# Mutating a minibinder against phosphohistidine phosphatase

The target was phosphohistidine phosphatase from a Spirochaetaceae bacterium.

Target sequence: MRHILVVRHAKSEPAEERQGDFVREITETGRRQVSSIAGQIAEMKLVPERVITSDAVRAVQTAELLCRESGFPGEIEENPELYDATEDIYLKLISQSDDRMRCIMIVGHNPAVEAVVERLIGAHKKMRTGFVAVIEADVAGWRDLIDSDSVQLRAMIEPNGMESKGGKTE

Starting binder sequence: MSREEMVEIVRERLERFSANSPKGKRIKKYLRRLLKYLERELEEFLESGSDDEEEEEDFQSLFEDAMELFKKAKN

Every structure and binding effect described here was computed, not measured.

## Helices 2 and 3 near the target's Arg128 and Thr86

The first candidate changed Glu54 to Thr in the binder's helix 3 and was predicted to be neutral. The glutamate had only brushed the target's Gln33 and Arg128, and threonine just grazed Arg128. The binder shifted and traded contacts elsewhere, its Glu68 gaining a salt bridge to the target's Arg24, with no net benefit. The starting design was kept.

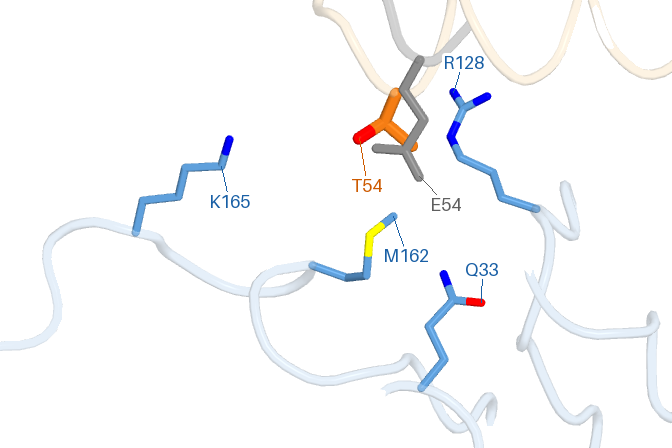
Glu54 to Thr, with the old side chain in gray, the new one in orange and the target's Gln33, Arg128, Met162 and Lys165 in blue. The close-ups each come from a single predicted structure, whose polar contacts are dashed; the text goes by what most predictions agree on, which may be fewer bonds.

Pairing Leu34 to Asn in helix 2 with Glu55 to Asp in helix 3 gave a poorer predicted binder. Leu34 had rested against the target's Pro111, while Glu55 had formed salt bridges with its Lys126 and Arg128. The candidate could not be placed reliably, so its contacts were unknown. Either a polar group in a hydrophobic contact or a shorter acid could have been responsible.

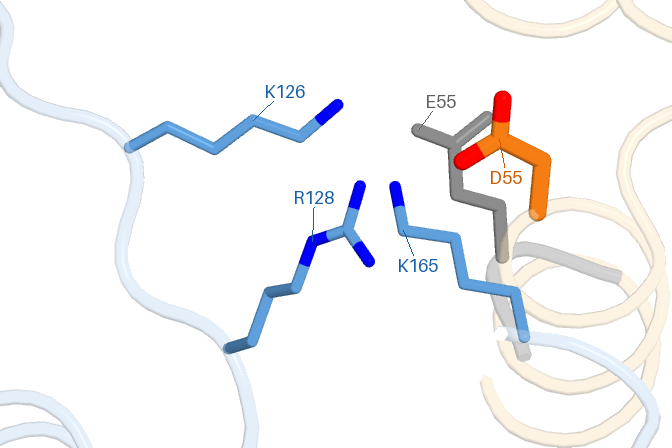
Glu55 to Asp, overlaid on the earlier design's pose, beside the target's Lys126, Arg128 and Lys165.

Arg33 to Val, in helix 2, left predicted affinity about the same. Arginine had lain against the target's Thr86 and paired with its Glu87, whereas valine scarcely reached Thr86 and Pro111. The binder moved, and a new salt bridge from its Glu54 to the target's Arg128 may have helped offset the losses, which included the hydrogen bond from binder Tyr37 to target Asn110.

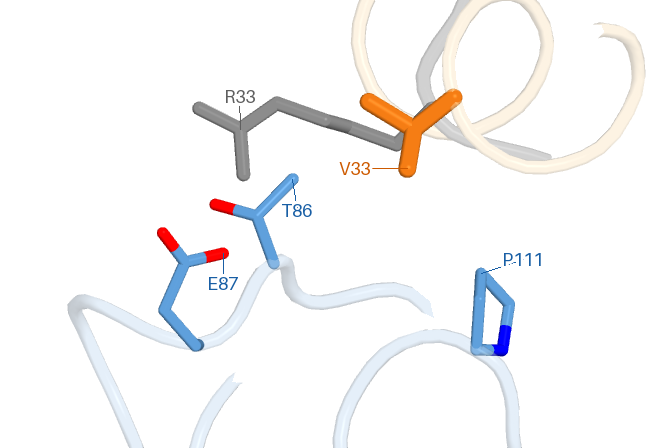
Arg33 to Val beside the target's Thr86, Glu87 and Pro111.

Gln60 to Arg, in helix 3, was predicted to be neutral. Neither side chain made a lasting contact with the target, so the added charge apparently had nothing to act on.

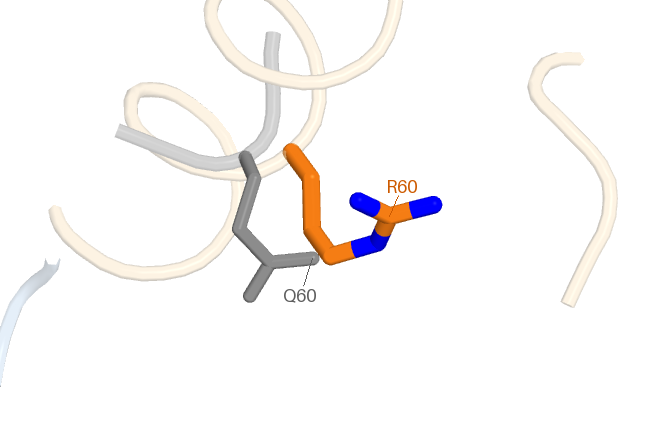
Gln60 to Arg, with no target residue near enough to draw.

With Tyr30 to Trp in helix 2, the candidate was expected to be neither a stronger nor a weaker binder. Tyrosine had covered the target's Asp84, Ala85 and Pro111, and the larger indole extended that coverage to Thr86. The patch seemed to accept extra bulk without rewarding it.

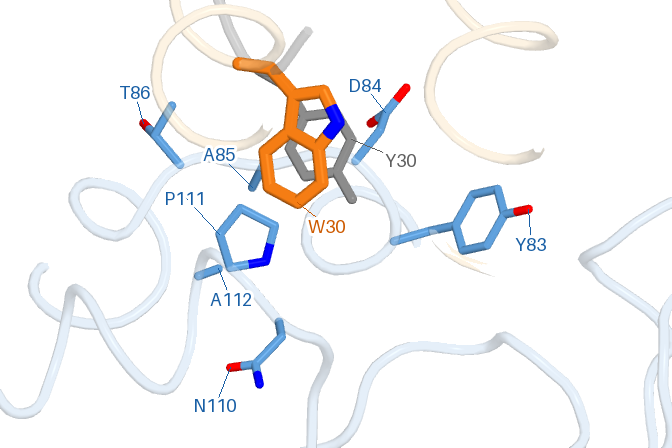
Tyr30 to Trp among target residues including Asp84, Ala85, Thr86 and Pro111.

Arg33 to Ser increased predicted affinity, and this candidate became the best design so far. Like valine, serine gave up the packing against the target's Thr86 and the salt bridge to its Glu87, only skimming Thr86 and Pro111. A small polar residue may have suited this spot, but the contacts did not explain why serine helped when valine had not.

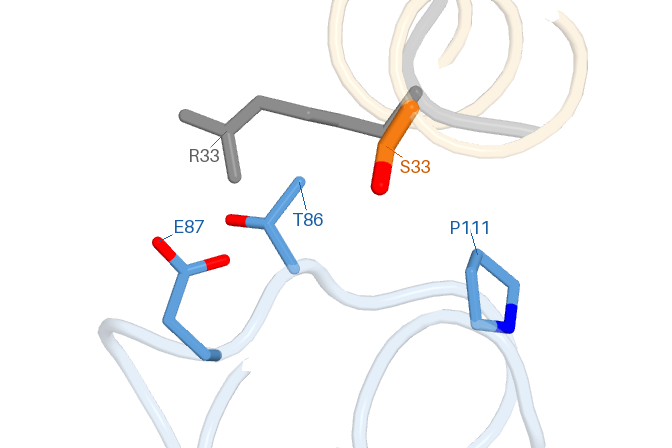
Arg33 to Ser beside the target's Thr86, Glu87 and Pro111.

## Around the target's Asn110

Leu62 to Gln, in helix 3, produced a far better predicted binder and was carried forward along with Ser33. Leucine had made only glancing contact with the target's Asn110. Glutamine hydrogen bonded to that residue's backbone, and the binder settled into a different pose. The amide probably satisfied a polar backbone group as a hydrocarbon could not, though the repositioning may also have contributed.

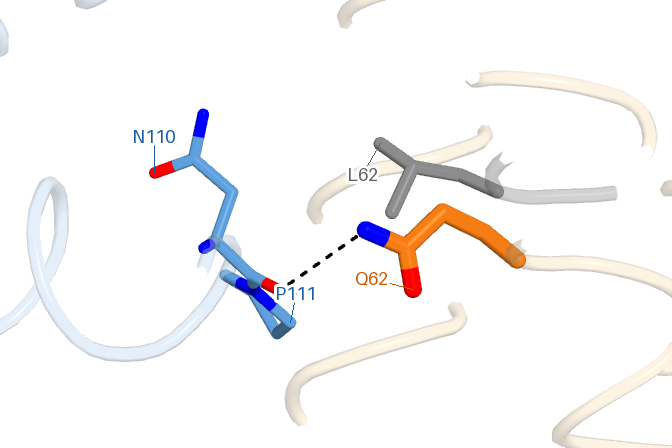
Leu62 to Gln next to the target's Asn110 and Pro111.

Tyr37 to Phe, in helix 2, sharply decreased predicted affinity. The ring still sat against the target's Asn110 and Pro111, but without the hydroxyl it lost the hydrogen bond to Asn110 and the contact with Glu114. The binder's Lys29 also came away from the target's Thr86. This suggested that the hydroxyl helped to seat the helix.

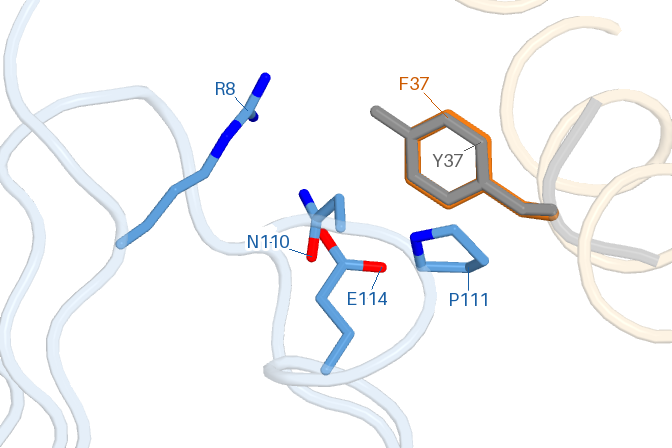
Tyr37 to Phe with the target's Arg8, Asn110, Pro111 and Glu114.

## Charged patches across the interface

Glu54 to Arg was predicted to be deleterious. In the best design so far, Glu54 hydrogen bonded to the target's Thr129. Arginine lost that bond and brought positive charge close to the target's Arg128, costs that apparently outweighed a new salt bridge to its Glu163.

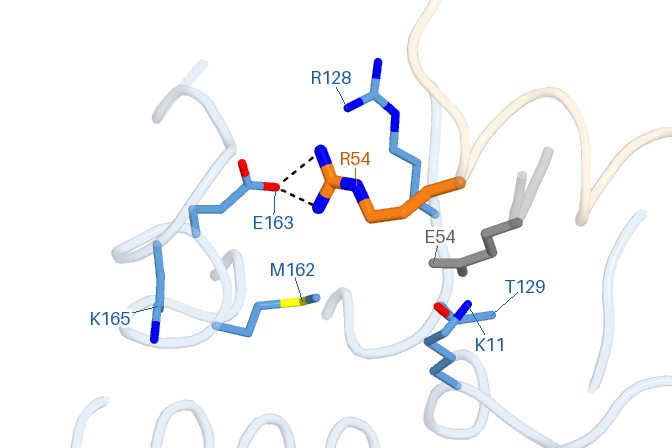
Glu54 to Arg among target residues including Arg128, Thr129 and Glu163.

The candidate carrying Glu41 to Asp in helix 2 was expected to be a much weaker binder. Both acids formed a salt bridge with the target's Lys126, and aspartate even avoided a close approach to the like-charged Glu114. The shorter chain may have strained the pairing, but the contacts did not account for so large a loss.

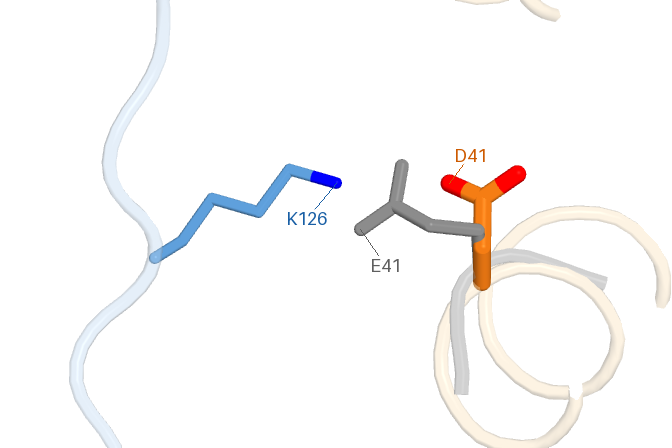
Glu41 to Asp beside the target's Lys126.

Lys29 to Tyr, also in helix 2, made a far poorer predicted binder. Both side chains leaned on the target's Thr86, but only lysine could form the salt bridge to its Asp88. The charge therefore seemed to be the valuable part, and an aromatic ring was no substitute.

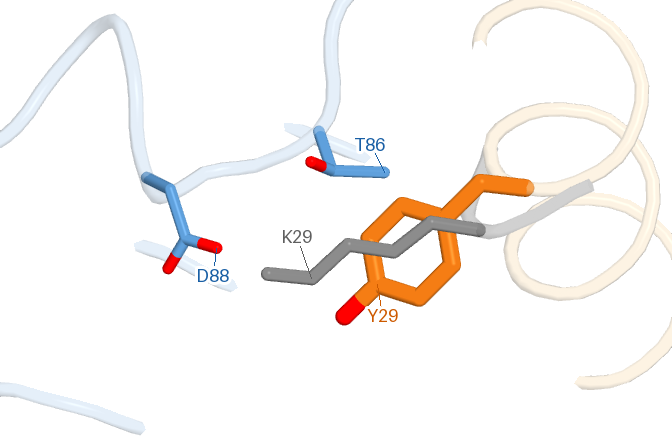
Lys29 to Tyr beside the target's Thr86 and Asp88.

Ser48 to Arg in helix 2 and Asp65 to Arg in helix 3 were together predicted to be beneficial, and both joined the best design so far. Asp65 had sat near the target's Asp84, acid facing acid, whereas Arg65 formed a salt bridge with it and lay against the neighboring Tyr83. Ser48 had lacked a stable partner, and Arg48 approached the target's positively charged Lys126. The chemistry looked more favorable at position 65, but neither mutation was tested alone.

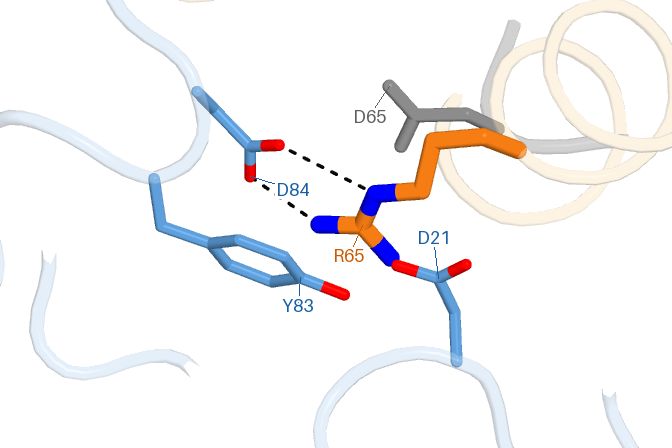
Asp65 to Arg with the target's Asp21, Tyr83 and Asp84.

## The middle of helix 2

Tyr37 to Phe, tried on this updated design, decreased predicted affinity. This time the ring stayed against the target's Glu114 as well as Asn110 and Pro111, but the hydrogen bond to Asn110 was again missing. Farther off, binder Glu54 loosened its hold on target Thr129, and binder Leu69 left target Asp84.

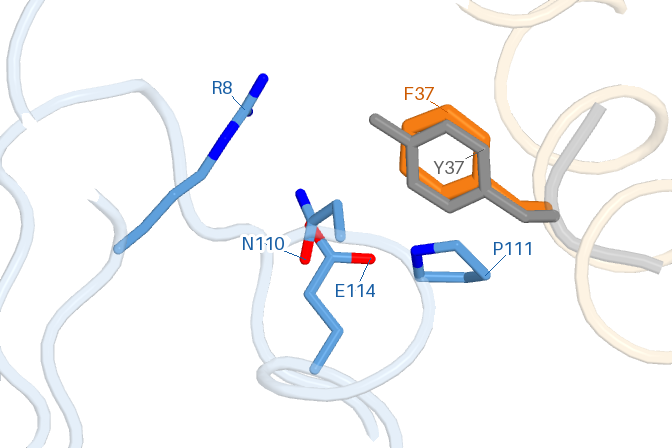
Tyr37 to Phe near the target's Arg8, Asn110, Pro111 and Glu114.

Arg40 to Asp was predicted to be strongly deleterious. Arginine had paired with the target's Glu118 while packing against and hydrogen bonding to its His124. Aspartate, short and of the same charge as Glu118, held on to neither. The binder also shifted and its Tyr37 parted from the target's Glu114, so Arg40 probably served as an anchor.

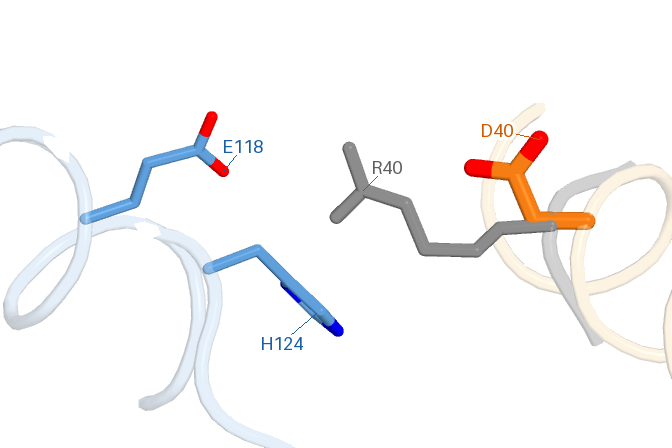
Arg40 to Asp beside the target's Glu118 and His124.

Combining Ser18 to Pro, in a binder loop, with Tyr37 to Phe yielded a poorer predicted binder. Position 18 had no consistent contact with the target before or after. Phe37 lacked the hydrogen bond to target Asn110, and binder Glu54 lost contacts with target Arg128 and Thr129. The result resembled Tyr37 to Phe alone, so the missing hydroxyl was the likelier cause.

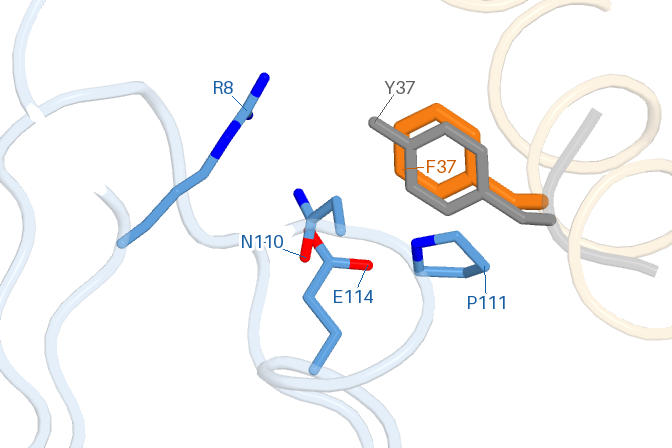
Tyr37 to Phe alongside the target's Arg8, Asn110, Pro111 and Glu114.

## The target's Asp84 and Lys126 loops

Tyr30 to Val left predicted affinity essentially unchanged. Valine kept the packing against the target's Asp84 and Ala85 but fell short of Pro111. Elsewhere, binder Arg65 gained hydrogen bonds to the target's backbone and binder Lys72 paired with Asp84, perhaps in compensation. As with tryptophan, side-chain size seemed to matter little here.

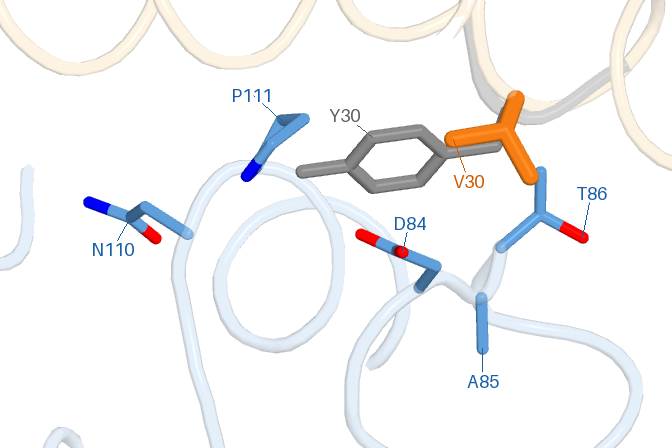
Tyr30 to Val with the target's Asp84, Ala85, Thr86, Asn110 and Pro111.

Glu44 to Asp, in helix 2, was predicted to be neutral. The shorter acid lost the salt bridge to the target's Lys126 and found no replacement. That bridge may have been dispensable because the binder's Glu41 and Glu55 already engaged the same lysine.

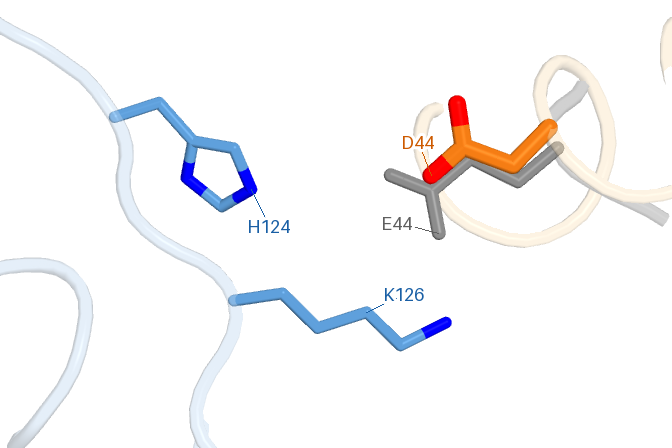
Glu44 to Asp near the target's His124 and Lys126.

Arg65 to Asn gave about as good a predicted binder and was not adopted. Asparagine made no lasting contact, giving up both the target's Tyr83 and the salt bridge to its Asp84. If position 65 had driven the earlier gain, removing the repelled aspartate probably mattered more than adding arginine's contacts.

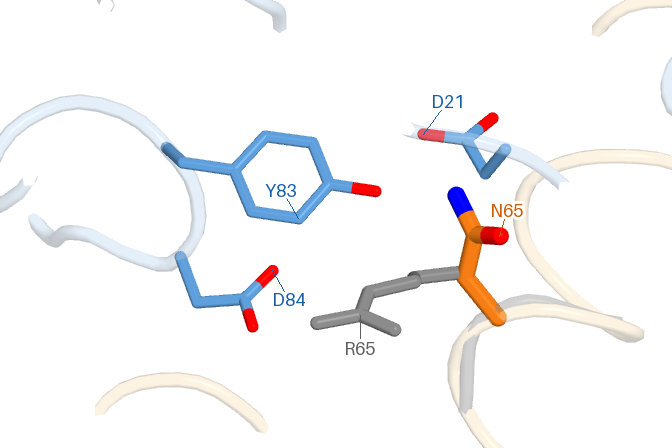
Arg65 to Asn with the target's Asp21, Tyr83 and Asp84.

## The whole interface

The best design overall carried Arg33 to Ser, Ser48 to Arg, Leu62 to Gln and Asp65 to Arg. It was a far better predicted binder than the starting design, and its interface was modelled with confidence.

Final binder sequence: MSREEMVEIVRERLERFSANSPKGKRIKKYLRSLLKYLERELEEFLERGSDDEEEEEDFQSQFERAMELFKKAKN

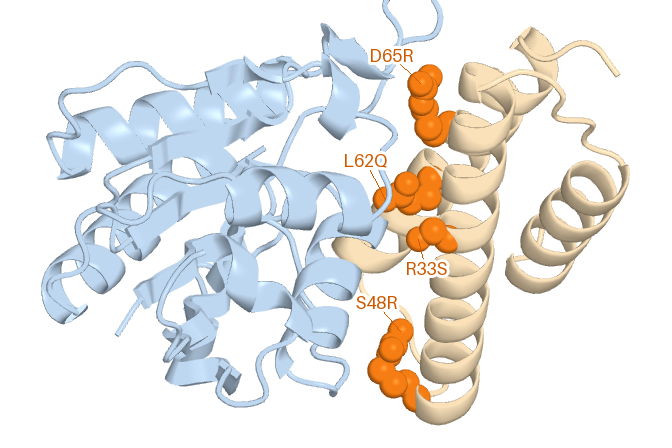
The final complex, with the target in pale blue, the binder in pale orange and the side chains that differ from the start as orange spheres.

The predictions favored a binder that offered hydrogen bonds to the target's Asn110, through a glutamine at position 62 and a tyrosine at 37. They also favored long, complementary charged side chains: binder Lys29 for target Asp88, Arg40 for target Glu118 and His124, Glu41 for target Lys126, and Glu54 for target Arg128 and Thr129. Serine did best of the residues tried at binder position 33, and a neutral or basic residue seemed preferable to an acid at 65. Positions 30, 44 and 60 tolerated the changes tried, while the contribution of Arg48 remained unresolved.

The binder changes to avoid, by these predictions, were removing the Tyr37 hydroxyl, trading the charge at 29 for a ring, reversing the charge at 40 or 54, shortening Glu41, and making Leu34 polar while shortening Glu55.